Mutations in a minibinder against an MbtH-like domain-containing protein

The target is an MbtH-like domain-containing protein from Mycolicibacter.

Target sequence: MTITIADCKDGAHYSILLKHPRTHRYARWDAGHQMFVWQGNSEAHYEEPGQVAEILERVYPPDGQQEF

Starting binder sequence: SNVEEEAEEVLNDPEVAAVFAGLSPRAQRAAREVVREYARLKKEHGGRVEPHLLFRLKNKLINEFEKEGPSERDIDLAHILAGLAIGILVSQ

The predicted pose of the binder on its target:
């Protein structure tokens, strides 16, 4: 069962696999910017769908609340 | 005080420099271009720039570099370096 970008809801959190480097992230979908967002060192990190290899599953609070 | 000077300050950051040193010479040239464009965009926006714009610019520039057929390692390191550089520029 594959989650596509069209399936993503604004503000929802997903486990995603990035392409470069190939690594897992827990990220919020920002439909306004059409990007995934997670908390970096001191700033929000953004990534475009073209750099996402797979959207693995939807994650619900409180899991989403622990990483950002 | 200019774009080139700010870009070099970012590249001299120890964490950035470590990643930069691992790049091939061609990837190093691409990475410098990315950092320069970040500094230029920041200056155009009065010293503040929304992070999403810098990450979008990152992908545009690295996608152009990918046309040159770089190694997967160079692409991976370029993305890492860009993220570090964005963090420095945004936090200033």
């Amino acid at each position: 069962m594959t989650i596509t970008i069209a399936d993503c809801k604004d503000g929802a959190h997903y486990s995603i696999l990035l392409k470069h480097p190939r690594t897992h992230r827990y990220a919020r979908w920002d439909a306004g910017h059409q990007m995934f967002v997670w908390q970096g060192n001191s700033e929000a990190h953004y990534e475009e769908p073209g750099q996402v290899a797979e959207i693995l599953e939807r994650v619900y609070p409180p899991d989403g609340q622990q990483e950002f | 005080s200019n774009v080139e000077e700010e870009a070099e300050e970012v590249l001299n950051d120890p964490e950035v420099a470590a990643v930069f040193a691992g790049l091939s010479p061609r990837a190093q040239r691409a990475a410098r271009e990315v950092v320069r464009e970040y500094a230029r965009l920041k200056k155009e926006h009065g010293g503040r720039v929304e992070p999403h714009l810098l990450f979008r610019l990152k992908n545009k520039l690295i996608n152009e570099f990918e046309k040159e057929g770089p190694s997967e390692r160079d692409i991976d390191l370029a993305h890492i370096l860009a993220g570090l550089a964005i963090g420095i520029l945004v936090s200033q």

All structures are computed, and each verdict on whether a mutation helps, harms or preserves binding is a prediction rather than a measurement.

The first variant puts Ile75Ser and His79Ser into the starting binder, the initial reference, and is expected to reduce affinity greatly. In helix 5, Ile75 rests against target His20, and His79 against target His20 and Gln51. Two short, polar serines probably leave that loop histidine poorly covered, and the model cannot place the binder reliably.

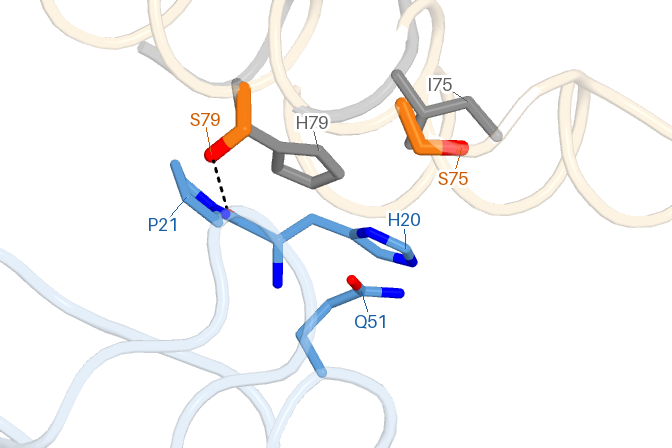
Ile75Ser and His79Ser near target His20, Pro21 and Gln51, with old side chains gray, new ones orange and target residues blue. Here and below, any dashes link polar atoms that lie close in one sampled model; only those that persist from model to model count as bonds in the text.

Glu72Asp with Ile75Ser scores far below the reference and yields no dependable complex. Binder Glu72 only grazes target His20, and aspartate keeps its charge with less reach. Losing the hydrophobic contact of Ile75 is a plausible cause shared with the previous variant, though Ile75Ser is never tested alone.

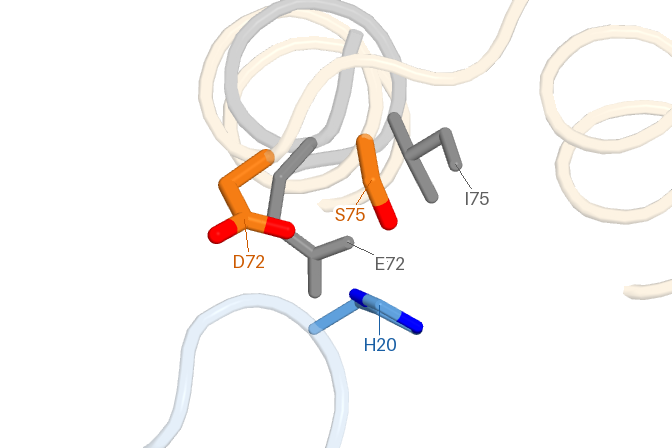
Glu72Asp and Ile75Ser near target His20, overlaid on the reference pose.

Phe55Ser and Lys58Asn, in helix 4, bring a large predicted loss. Binder Phe55 lies against His45 and Tyr46 on a target strand, and Lys58 forms a salt bridge with target Glu47. The pair removes both an aromatic surface and a positive charge, either of which could explain why the binding mode becomes uncertain.

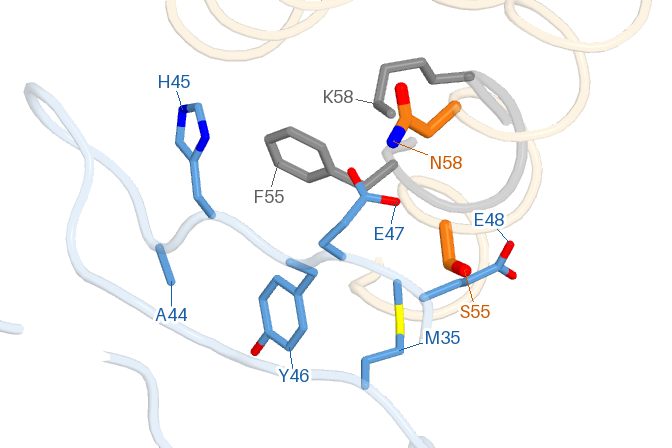
Phe55Ser and Lys58Asn near target His45, Tyr46 and Glu47, overlaid on the reference pose.

Lys60Arg with Asn63Asp is predicted to be advantageous and becomes the reference. Both sit in helix 4. Neither lysine nor arginine at 60 holds a consistent target contact here, and position 63 brushes target Gln51 before and after. The contacts do not explain the gain.

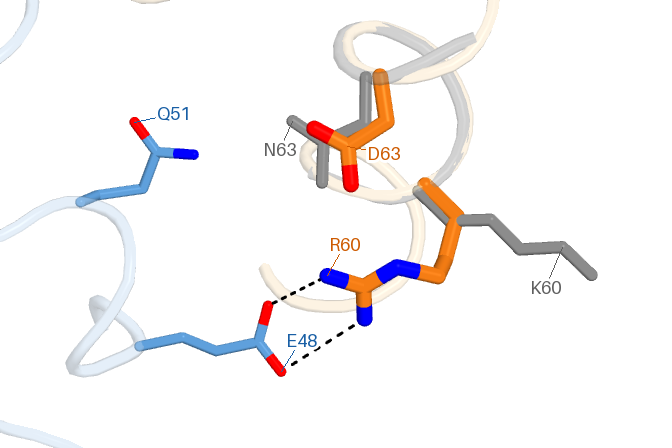
Lys60Arg and Asn63Asp near target Glu48 and Gln51.

Phe55Leu plus Gly87Gln is much less likely to bind, by the model, which finds no trustworthy placement. Leucine stays hydrophobic but lacks the flat ring that meets target His45 and Tyr46. Binder Gly87, in helix 5, just reaches target Ser42 and Glu43, so adding a side chain there may also cause crowding.

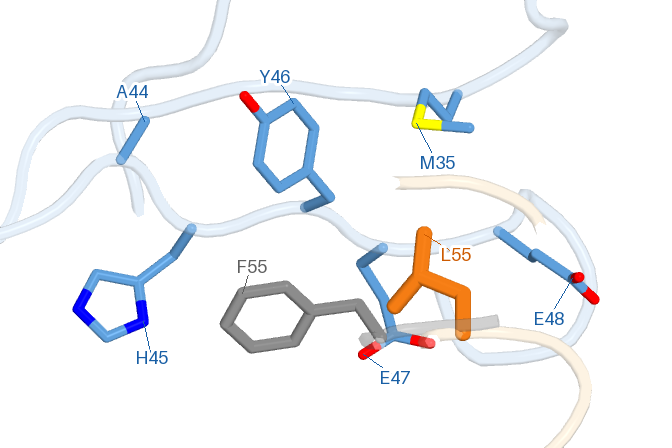
Phe55Leu near target His45, Tyr46 and Glu47.

Arg56Ala with Ile75Leu is predicted to be severely damaging and leaves the docking unresolved. Binder Arg56, in helix 4, hydrogen-bonds to the backbone of target His33 and forms a salt bridge with target Glu48; alanine can do neither. Leucine at 75 preserves size but changes the branching against target His20, and its share of the loss is unknown.

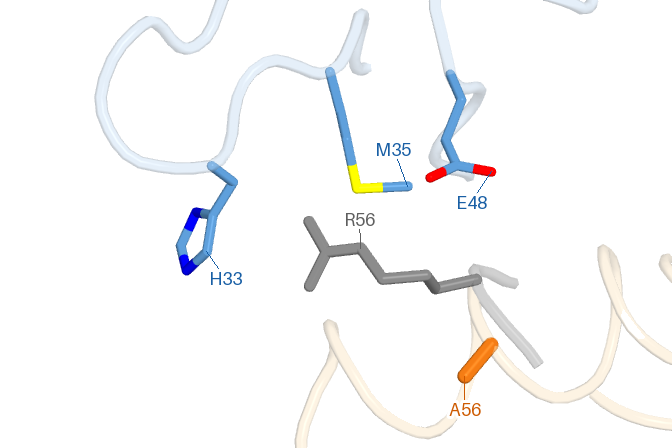
Arg56Ala near target His33, Met35 and Glu48, overlaid on the reference pose.

Asn59Tyr and Ile75Val together score far below the reference, with no credible pose. Binder Asn59, in helix 4, hydrogen-bonds to target Glu47 and Glu48 while leaning on target Gln51. A bulky tyrosine is unlikely to reproduce that compact polar arrangement, and valine offers target His20 one carbon less than isoleucine.

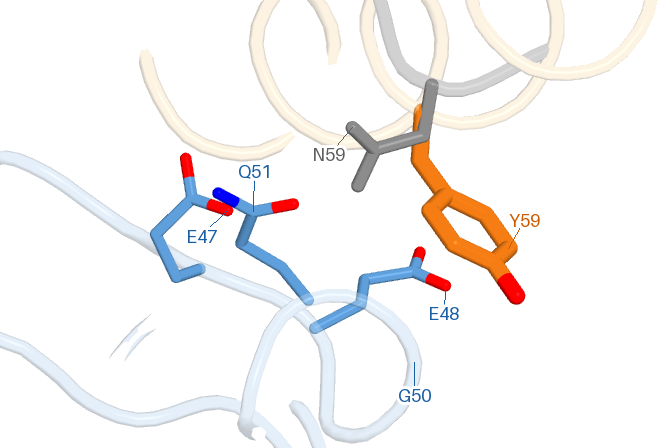
Asn59Tyr near target Glu47, Glu48 and Gln51.

Pro51Leu with Ile80Leu is expected to reduce affinity sharply. Binder Pro51, in helix 4, sits against target Tyr46, and Ile80, in helix 5, against target Pro21. Both positions stay nonpolar, yet no reliable complex emerges, suggesting that side-chain shape or the backbone restraint of proline matters beyond hydrophobicity.

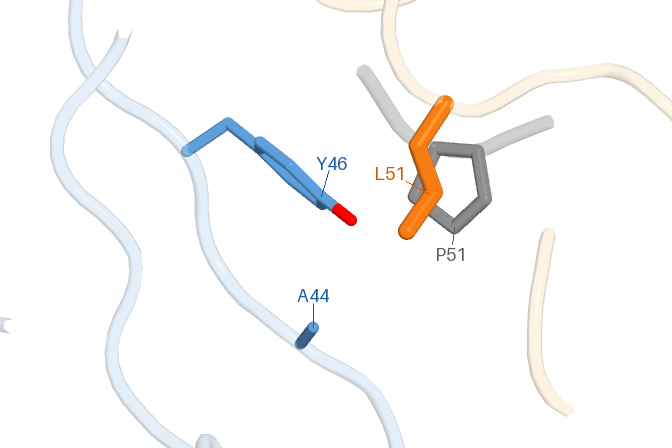
Pro51Leu near target Ala44 and Tyr46, overlaid on the reference pose.

Ile80Tyr and Val90Lys give a large predicted loss and an uncertain binding mode. Tyrosine replaces the compact aliphatic group touching target Pro21 with a larger ring that may not fit. Binder Val90, late in helix 5, only skims target Glu43; a lysine could in principle pair with that acid, but no benefit shows in this combination.

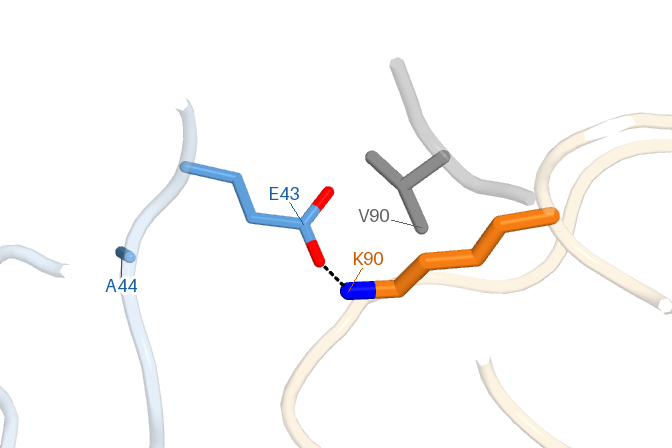
Val90Lys near target Glu43 and Ala44.

Glu9Gln with Leu84Lys is expected to enhance affinity, and both mutations join the reference. Neither position, in helices 1 and 5 respectively, keeps a contact with the target before or after. The binder becomes more positive, which might suit the target's glutamates at a distance, but no direct interaction accounts for the result.

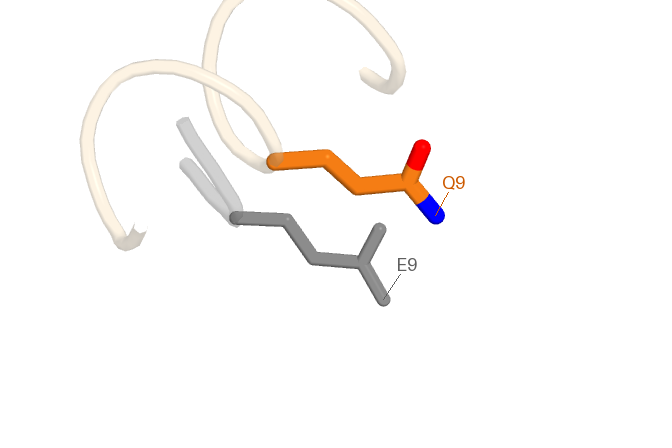
Glu9Gln, with no target residue close enough to draw.

His52Thr plus Asn59Lys is predicted to be strongly damaging, and the binder cannot be placed with confidence. Binder His52, in helix 4, lays its ring against target His33 and Tyr46, a span threonine probably cannot cover. Lysine at 59 complements target Glu47 and Glu48 in charge but may be too long to replace the hydrogen bonds of asparagine.

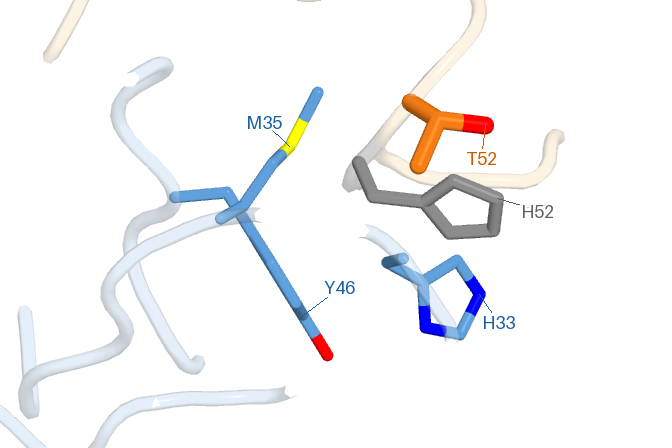
His52Thr near target His33, Met35 and Tyr46.

Phe55Tyr with Arg56Asp scores far below the reference and has no settled pose. Tyrosine keeps the ring that faces target His45 and Tyr46, adding a hydroxyl. Aspartate puts a negative charge where arginine paired with target Glu48, so repulsion is a likely contributor, and the hydroxyl's own effect remains open.

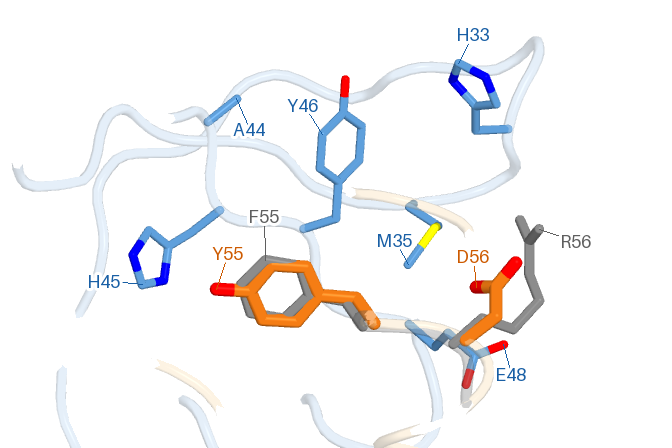
Phe55Tyr and Arg56Asp near target His33, His45, Tyr46 and Glu48, overlaid on the reference pose.

Arg56Ser with Asn59Arg is far less likely to bind, by the model. The pair effectively moves an arginine one turn along helix 4, giving up the original links to target His33, Glu47 and Glu48. Net charge is unchanged but no convincing complex forms, which suggests that the exact placement of these polar groups matters.

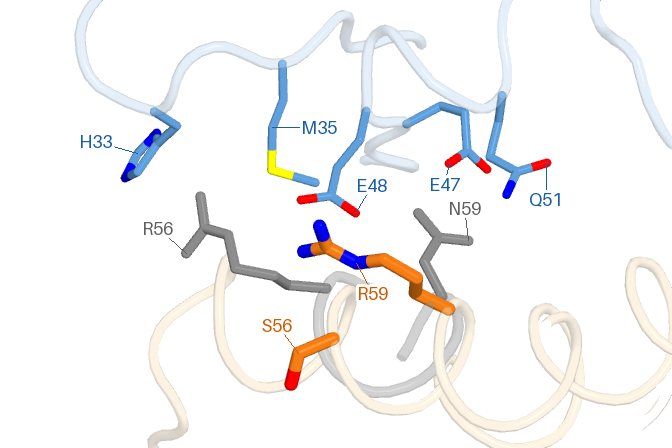
Arg56Ser and Asn59Arg near target His33, Glu47, Glu48 and Gln51, overlaid on the reference pose.

Asn59Asp and His79Trp bring a steep predicted loss, again without a dependable pose. Aspartate matches asparagine in size but cannot donate side-chain hydrogen bonds and probably repels target Glu47 and Glu48. Tryptophan may be too large for the place histidine fills against target His20 and Gln51.

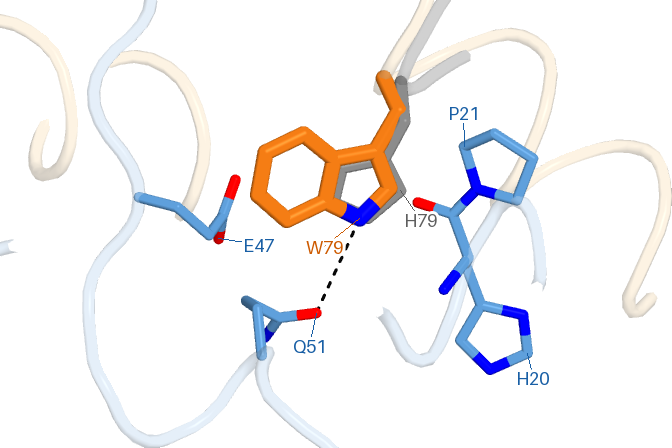
His79Trp near target His20, Pro21, Glu47 and Gln51.

Glu6Thr with Tyr38Gln scores above the reference and replaces it. These binder positions, in helices 1 and 3, have no persistent target contact with either the old or the new side chains. The predicted gain may be indirect, through the binder's fold or the removal of a negative charge; the contacts give no explanation.

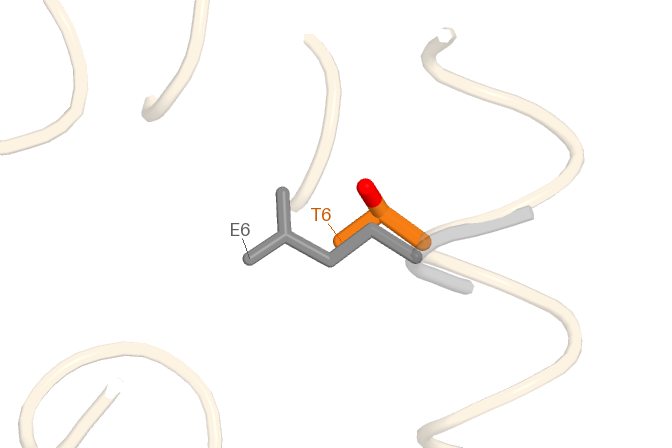
Glu6Thr, with no target residue close enough to draw.

Arg60Tyr with Ile75Met is expected to reduce affinity greatly. In the current reference, binder Arg60 forms a salt bridge with target Glu48, and Ile75 still meets target His20. The variant docks differently, with Tyr60 against target Asn41 and Met75 against target Tyr26. Losing the charge pair, the branched side chain or both may undermine the original arrangement.

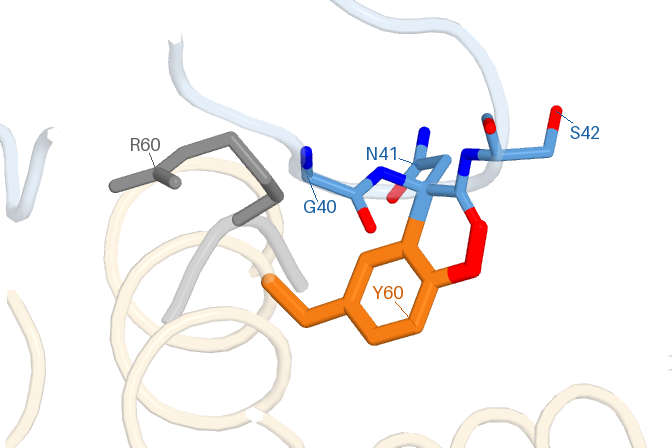
Arg60Tyr near target Gly40, Asn41 and Ser42, with the old binder overlaid on the new pose.

His52Ser and His79Asn are predicted to be highly damaging, leaving the position of the binder in doubt. One ring is lost from target His33 and Tyr46, the other from target His20 and Gln51. The replacements remain polar but are smaller, so the histidines probably contribute through the surface their rings cover.

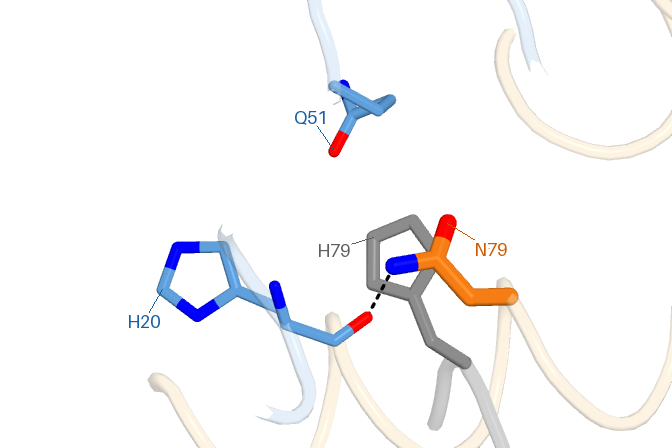
His79Asn near target His20 and Gln51.

Asp63Glu with Glu66Ala, both in helix 4, is predicted to be tolerated, scoring about level with the reference, which stays unchanged. Glutamate at 63 brushes target Gln51 as aspartate does, while alanine at 66 gives up a marginal contact with target His20. These peripheral contacts appear to contribute little.

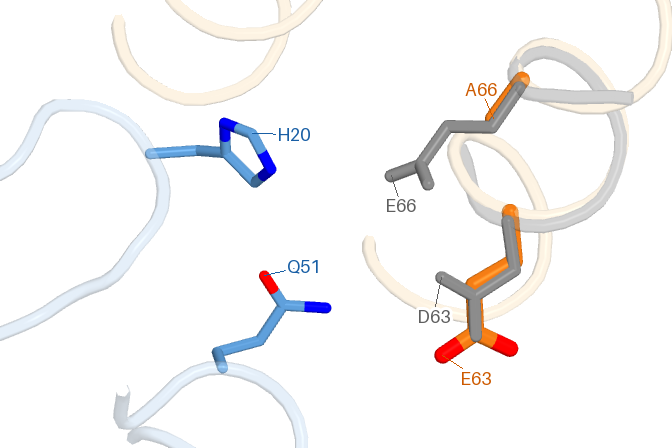
Asp63Glu and Glu66Ala near target His20 and Gln51.

The best design overall carries Glu6Thr, Glu9Gln, Tyr38Gln, Lys60Arg, Asn63Asp and Leu84Lys, and scores far above the start. Its confidently modelled interface keeps the original contacts and adds the Arg60 salt bridge with target Glu48 and a hydrogen bond from binder Glu72 to target His20.

Final binder sequence: SNVEETAEQVLNDPEVAAVFAGLSPRAQRAAREVVREQARLKKEHGGRVEPHLLFRLKNRLIDEFEKEGPSERDIDLAHILAGKAIGILVSQ

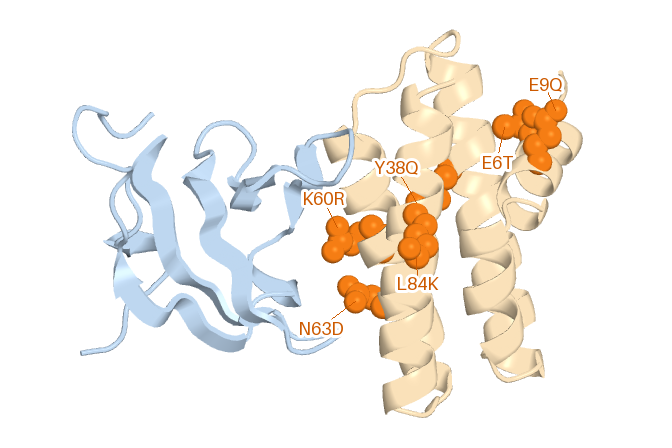
The final complex, with the target pale blue, the binder pale orange and side chains that differ from the start as orange spheres.

For this target, the predictions favor keeping the contact faces of binder helices 4 and 5. In helix 4, Pro51, His52 and Phe55 supply rings around target Tyr46, with His52 also reaching target His33 and Phe55 target His45. Target Glu47 and Glu48 are best served by positive side chains at binder positions 56, 58 and 60 and a small neutral amide at 59. In helix 5, the predictions favor isoleucines at 75 and 80 and histidine at 79 against the target's His20 and Pro21 loop, with Glu72 and Asp76 hydrogen-bonding to His20.

They disfavor shrinking or enlarging these packing residues, acids at 56 or 59, and long or bulky side chains at 59. Even conservative swaps appear only in losing variants at the core positions, although mutations come in pairs, so individual blame is uncertain. The predicted gains all come from positions that make little or no target contact when mutated, making the rim and the rest of the binder the most promising places to vary.